The target was an adenylate cyclase from Bacillota, or possibly one domain of that enzyme. Its site combined strands rich in charged side chains with neighbouring helices and loops bearing both charged and nonpolar residues.

Target sequence: MAKELEVKVLNIDKKELEEKLLKLGATLIKKEHQINTVLDTKEGNIENSGKGYLRIRESKDLANNKVEYILTFKKNINNNGIRENKEIETKFTDKKAMIEILENLDVYIKNEGSKERISYEYEAIRFDIDTWDKDTYPYPYLEIEVTKKEDIDKAIRLLNVDEKDITLKSLKQLRQEAGLE

Starting design, a 63-residue minibinder with three helices: RRRRRDDDFDDFFDGGGGSDDADYALLEFLGRRLARAERSGDPEAMENIRELIEFLLRRMRRR

All structures and outcomes here were predicted by models, and none was tested in the laboratory. Each round changed binder residues in the baseline, the best design up to that point.

In round 1, the predicted binding outcome for p.Asp8Tyr/p.Glu44Leu was a wash, so the starting design remained the baseline. In helix 1, Asp8 had formed salt bridges with target Arg57 and Lys115, whereas neutral Tyr8 found no lasting partner. In helix 3, Leu44 lay against target Lys164 as the glutamate had.

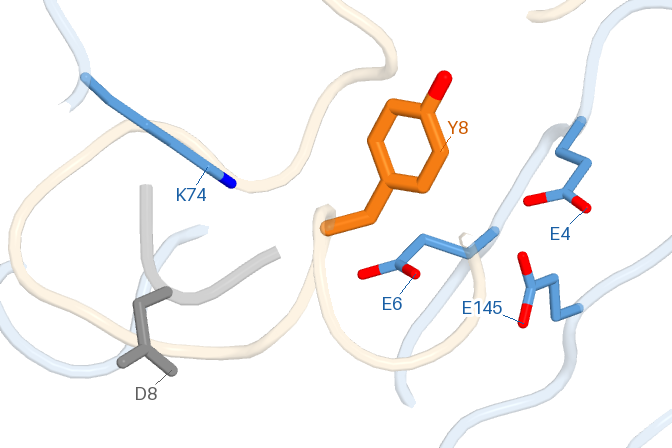
p.Asp8Tyr near target Glu4, Glu6, Lys74 and Glu145, with the old binder laid onto the new pose, the old side chain gray, the new one orange and target residues blue. Each close-up shows one of several predicted models, with close polar atoms joined by dashes; the text goes by what most predictions agree on, which may be fewer bonds.

Round 2 examined p.Arg1Lys/p.Arg2Lys. Predicted binding was essentially unaffected, and the baseline stood. Both changes preserved the positive charge of the N-terminal loop, and neither position held on to the target before or after.

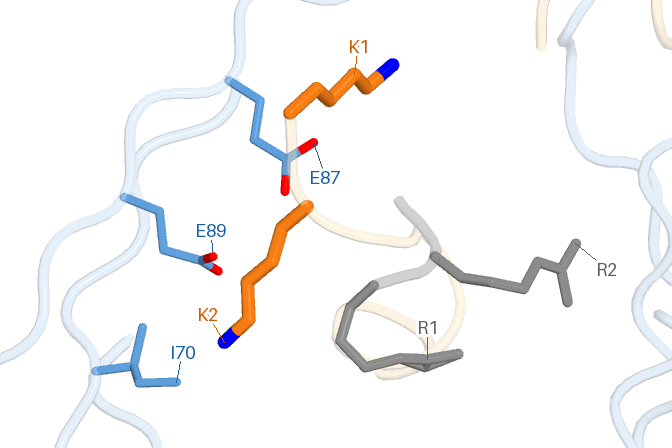
p.Arg1Lys/p.Arg2Lys near target Ile70, Glu87 and Glu89, with the old binder overlaid.

With p.Asp14Arg/p.Phe29Gly in place in round 3, predicted binding was far weaker than for the baseline, and the pair was dropped. Asp14 in helix 1 had touched target Gln173, while Phe29 in helix 2 had covered target Ile152, Asp153 and Ile156. The variant could not be placed reliably. Glycine removed the ring and may have loosened the helix, though the charge reversal at position 14 could also have mattered.

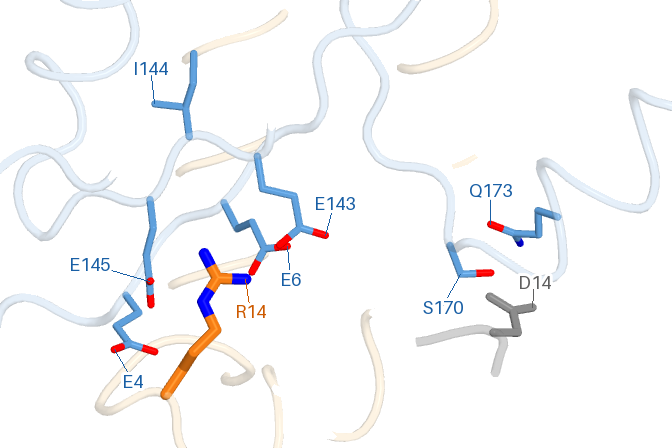
p.Asp14Arg laid onto the earlier pose, near target Glu143, Ser170 and Gln173.

In round 4, p.Phe29Trp/p.Phe55Ile rendered the binder stickier toward the target in the model and became the baseline. Trp29 kept the phenylalanine's partners, reached target Val7 and Lys149, and hydrogen-bonded to target Asp153. Ile55 in helix 3 held target Leu168 and Lys169 but lost Gln173. An indole offers a broad face and an NH donor, which plausibly suited a nonpolar patch edged by an acid, although neither change was tried alone.

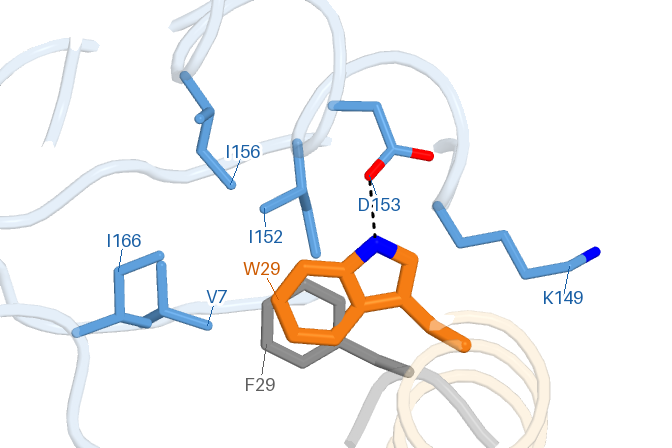
p.Phe29Trp among target Val7, Lys149, Ile152, Asp153 and Ile156.

The status of p.Asp7Asn/p.Arg33Ala in round 5 was diminished predicted affinity, and the baseline stayed. Position 7 in helix 1 had no regular partner in either form. Arg33 in helix 2 had made a salt bridge with target Glu163, which alanine only grazed. Losing that charge pair was the likelier cause, despite new salt bridges elsewhere.

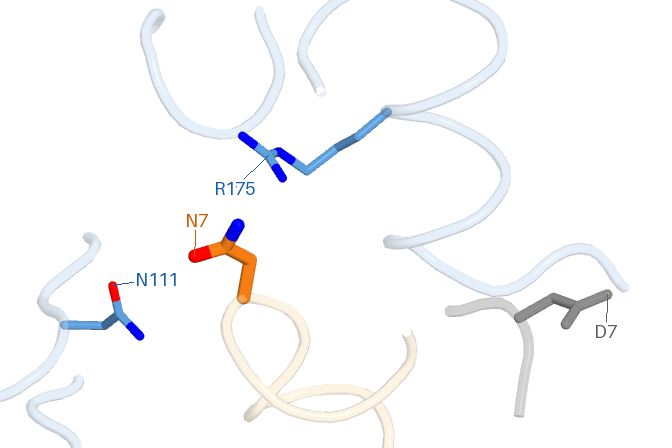
p.Asp7Asn near target Asn111 and Arg175, with the old binder overlaid.

Relative to the baseline, p.Ala25Leu/p.Arg33Met in round 6 seemed to disfavor complex formation in the model and was set aside. Leu25 in helix 2 met only target Leu5, as alanine had. Met33 was long enough to rest against target Glu163 but could not pair with its charge, suggesting that length was no substitute for the arginine's salt bridge.

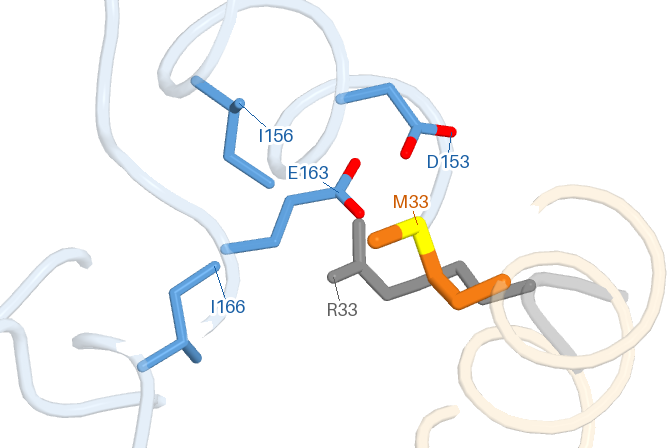
p.Arg33Met near target Asp153, Ile156, Glu163 and Ile166.

In round 7, the computed binding outcome for p.Phe12Leu/p.Leu26Tyr was a loss against the baseline, which was retained. Leu12 in helix 1 exchanged a glancing contact with target Tyr53 for packing against Leu171. Tyr26 in helix 2 kept target Leu5, adding Leu168 and a hydrogen bond to the Glu6 backbone. However, the binder shifted, parting its Trp29 from target Ile156 and its Ile55 from target Leu168, which may have outweighed the additions.

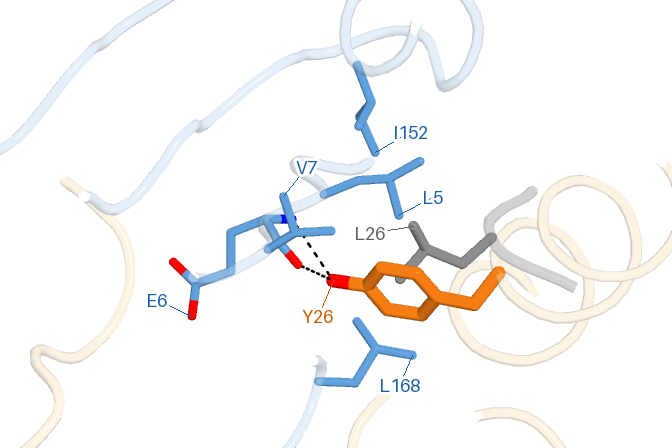
p.Leu26Tyr beside target Leu5, Glu6 and Leu168.

Round 8 examined p.Phe13Trp/p.Ala45Leu. Predicted binding was enhanced, and both changes joined the baseline. Phe13 in helix 1 had only brushed target Arg55 and Arg57, whereas Trp13 lay against target Asn111, Trp132 and Leu171. In helix 3, Leu45 turned a marginal contact with target Glu163 into packing against Glu163 and Lys164, and binder Asp42 gained a salt bridge to that lysine. Both larger side chains probably buried more surface.

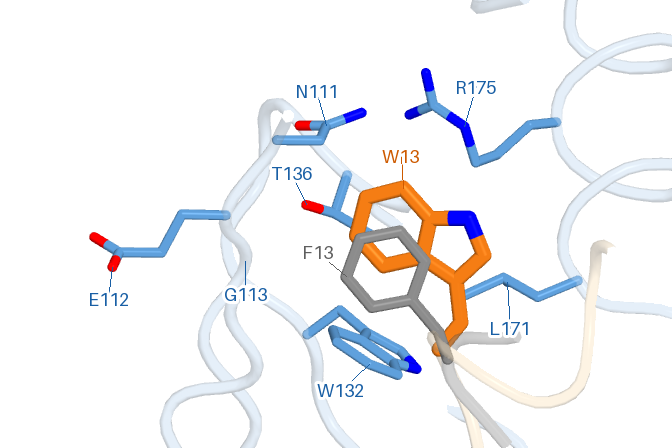
p.Phe13Trp among target Asn111, Trp132 and Leu171.

With p.Trp29Glu/p.Arg62Tyr in place in round 9, modelled binding was weaker than for the baseline, and neither change was kept. Glu29 still touched target Lys149 but lost Ile152, Ile156 and Ile166, and it put a negative charge beside target Asp153 where a hydrogen bond had been. That probably mattered more than the loss of a faint contact between position 62, in helix 3, and target Arg83.

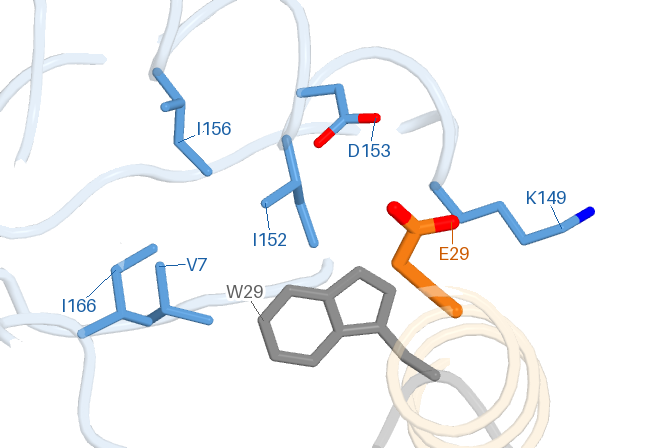
p.Trp29Glu near target Lys149, Ile152, Asp153 and Ile156.

In round 10, p.Phe9Leu/p.Leu52Trp was predicted to make the binder less sticky, leaving the baseline unchanged. Leu9 in helix 1 kept target Lys51 but lost Glu47. Trp52 in helix 3 hydrogen-bonded to target Thr167, the leucine's partner, and spread onto Ile166 and Leu168. With so much added, the contacts did not readily explain the loss.

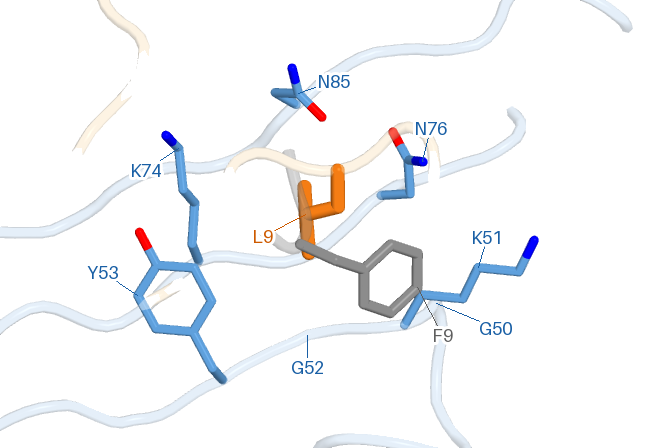
p.Phe9Leu near target Lys51, Gly52 and Tyr53, with the old binder overlaid.

For p.Asp10Thr/p.Arg62Lys in round 11, predicted affinity was retained, and the baseline stood. Thr10 in helix 1 skimmed target Lys172, where the aspartate had lacked a stable partner, and Lys62 brushed target Arg83 as the arginine had. Both positions appeared peripheral in these poses.

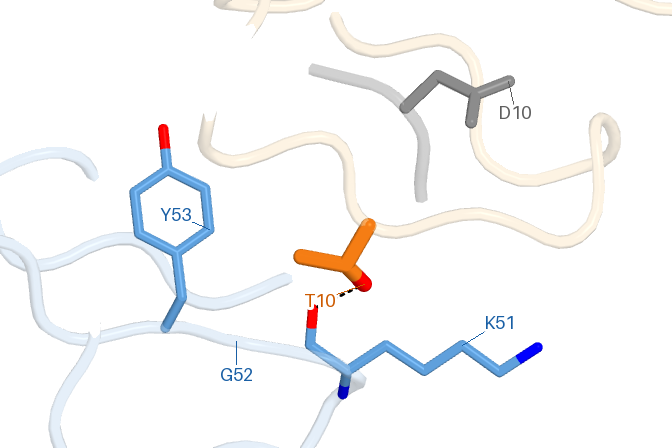
p.Asp10Thr near target Lys51, Gly52 and Tyr53, with the old binder overlaid.

Relative to the baseline, p.Ala22His/p.Arg62His in round 12 seemed to leave modelled complex formation unaffected and was not adopted. His22 in helix 2 firmed up the alanine's light contacts with target Lys3, Glu4 and Leu5 and hydrogen-bonded to the Glu4 backbone. His62 lost touch with the target, and binder Trp29 left target Ile156, so gains and losses may have cancelled.

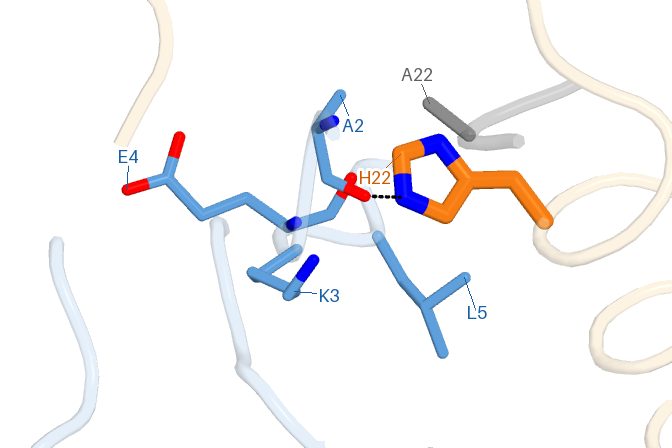
p.Ala22His beside target Ala2, Lys3, Glu4 and Leu5.

In round 13, the predicted outcome for p.Asp8Glu/p.Gly16Asp was a wash, and the baseline carried on. Glu8 gave up a slight contact with target Lys51. Asp16, in the loop after helix 1, formed a salt bridge with target Lys74, which glycine had hardly reached. Such pairs can yield little when they compete with water, as may have happened here.

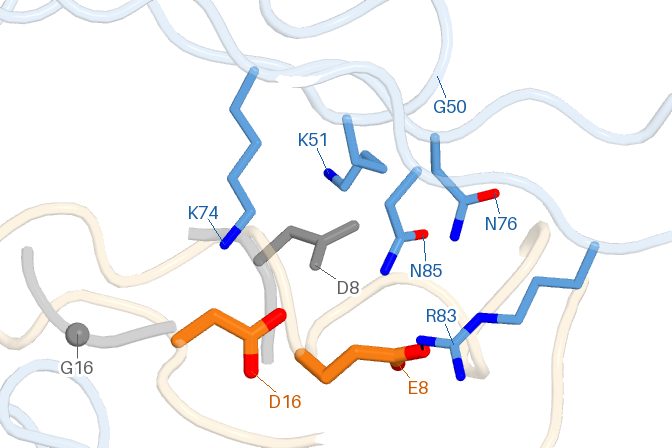
p.Asp8Glu/p.Gly16Asp near target Lys51, Lys74 and Asn76.

Round 14 examined p.Arg2Glu/p.Arg33Phe. Computed binding was diminished, and the pair was discarded. Position 2 remained without a steady partner. Phe33 lay against target Glu163 and Ile166 but lacked the arginine's salt bridge and its hydrogen bond to the Glu163 backbone, again suggesting a need for polar pairing there. Binder Leu56 also lost target Leu168.

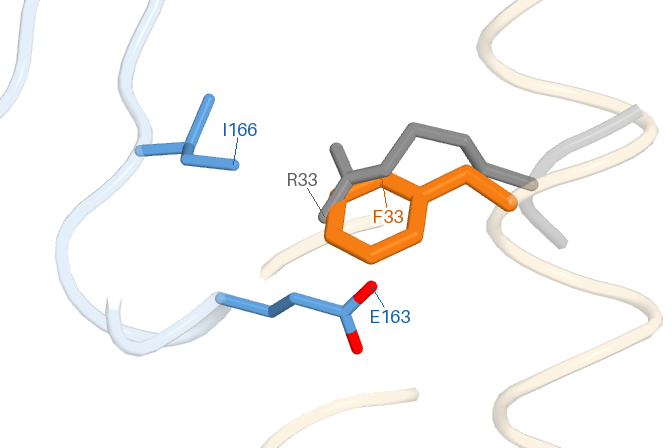
p.Arg33Phe beside target Glu163 and Ile166.

With p.Arg2Met/p.Arg59Leu in place in round 15, predicted binding was far weaker than for the baseline, which stayed. Neither new residue engaged the target, and of the old ones only Arg59 in helix 3 had grazed it, at Leu168. The pose moved and binder Leu56 came off that same leucine, but these modest differences did not account for so large a drop.

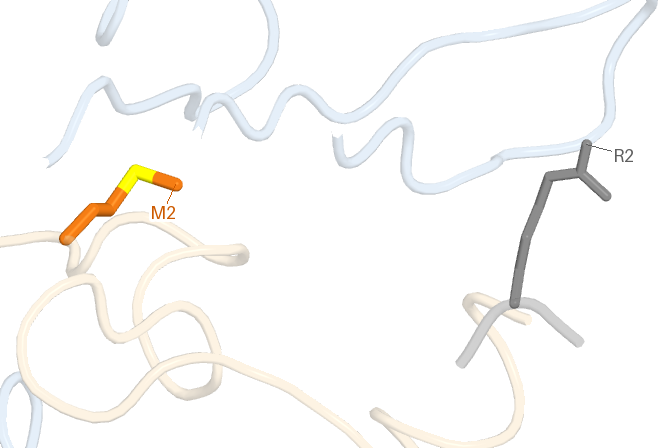
p.Arg2Met with the old binder overlaid and no target residue near enough to draw.

In round 16, p.Arg5Gln/p.Arg36Thr left the modelled binder about as sticky as the baseline and was not carried forward. Position 5, in the N-terminal loop, had no persistent contact either way. Thr36 in helix 2 gave up a salt bridge with target Asp153, which therefore seemed more dispensable than the one made by binder Arg33.

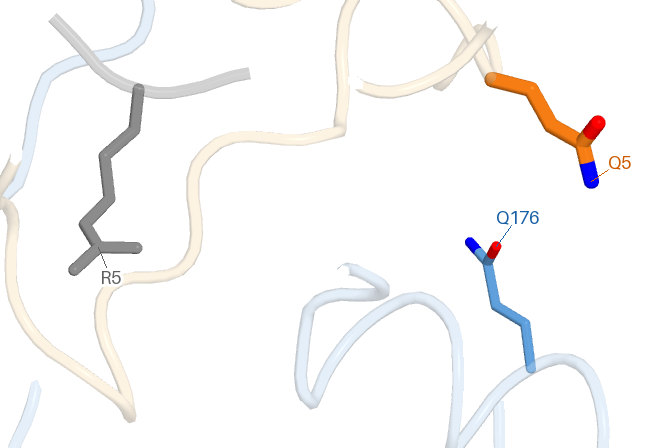
p.Arg5Gln near target Gln176, with the old binder overlaid.

The status of p.Ala22Glu/p.Ala25Ile in round 17 was improved predicted affinity, making it the baseline. Where Ala22 had made only light contact, Glu22 settled against target Glu4 and Leu5 and hydrogen-bonded to the Glu4 backbone. Ile25 kept target Leu5 and added Lys3 and Lys149. Together they may have seated helix 2 better against the target's N-terminal segment, even though binder Trp29 lost target Ile156 and Ile166.

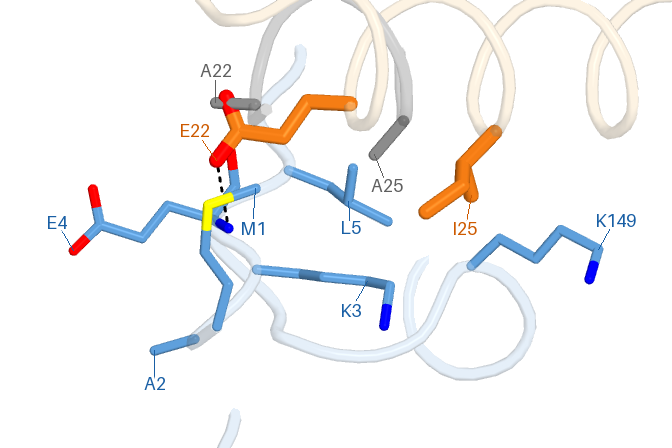
p.Ala22Glu/p.Ala25Ile beside target Lys3, Glu4, Leu5 and Lys149.

Relative to that baseline, p.Asp14Glu/p.Glu22Leu in round 18 seemed to disfavor complex formation in the model and was dropped. Asp14 had scarcely met target Lys172. Glu14 paired with target Lys8, touched Ser170 and Leu171 and hydrogen-bonded to the latter's backbone, but came close to the like charge of target Glu143. Leu22 touched target Lys3 and Leu5 but lost the hydrogen bond to Glu4, and binder Asp6 lost salt bridges with target Arg55 and Arg57. Any of these costs could have contributed.

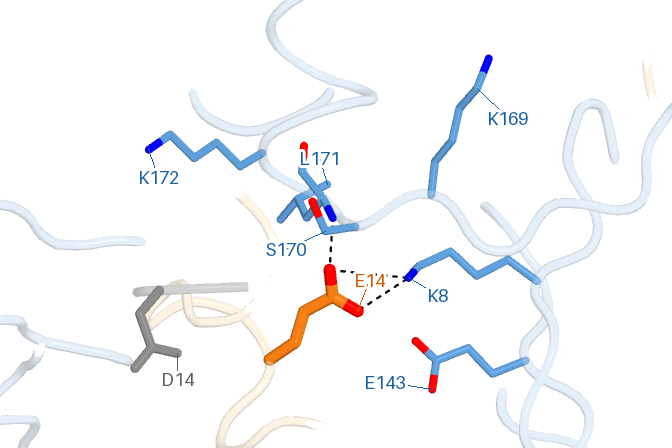
p.Asp14Glu near target Lys8, Glu143, Ser170 and Leu171, with the old binder overlaid.

The best design overall came from round 17 and carried p.Phe13Trp/p.Ala22Glu/p.Ala25Ile/p.Phe29Trp/p.Ala45Leu/p.Phe55Ile. It was predicted to bind far better than the starting design, with a confidently modelled interface.

Final sequence: RRRRRDDDFDDFWDGGGGSDDEDYILLEWLGRRLARAERSGDPELMENIRELIEILLRRMRRR

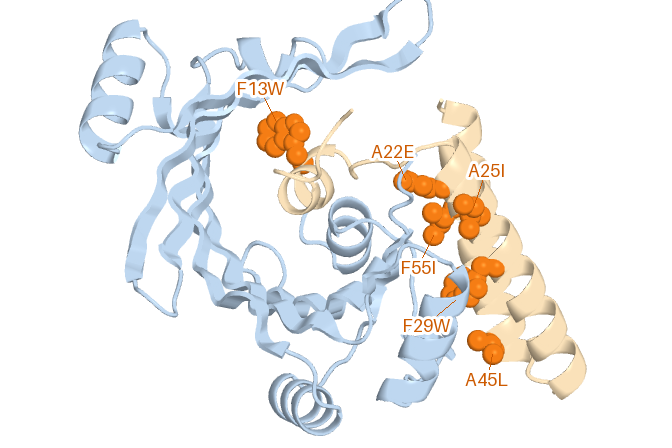
The whole final complex, with the target pale blue, the binder pale orange and side chains that differ from the start as orange spheres.

Because changes came in pairs, preferences at single positions remained inferences. On binder helix 2, the predictions favored tryptophan at 29, against target Val7, Lys149 and Ile152 and hydrogen-bonded to Asp153, and arginine at 33, paired with target Glu163. They also favored glutamate at 22 together with isoleucine at 25 along target Lys3 to Leu5. On helix 3, the favored design used aliphatic side chains: Leu45 against target Glu163 and Lys164, and Leu52, Ile55 and Leu56 along target Thr167 to Lys169. Helix 1 changed partners as the pose moved, so its lessons were less certain. It ended with Phe9 and Trp13 against target Val38 and Tyr53, and nearby aspartates paired with the target's lysines and arginines.

The predictions argued against glycine or glutamate at binder position 29, uncharged replacements for Arg33, and shifts that pulled binder Leu56 off target Leu168. They also disfavored the pairs that put a large aromatic at binder position 26 or 52, despite the extra contacts those rings made.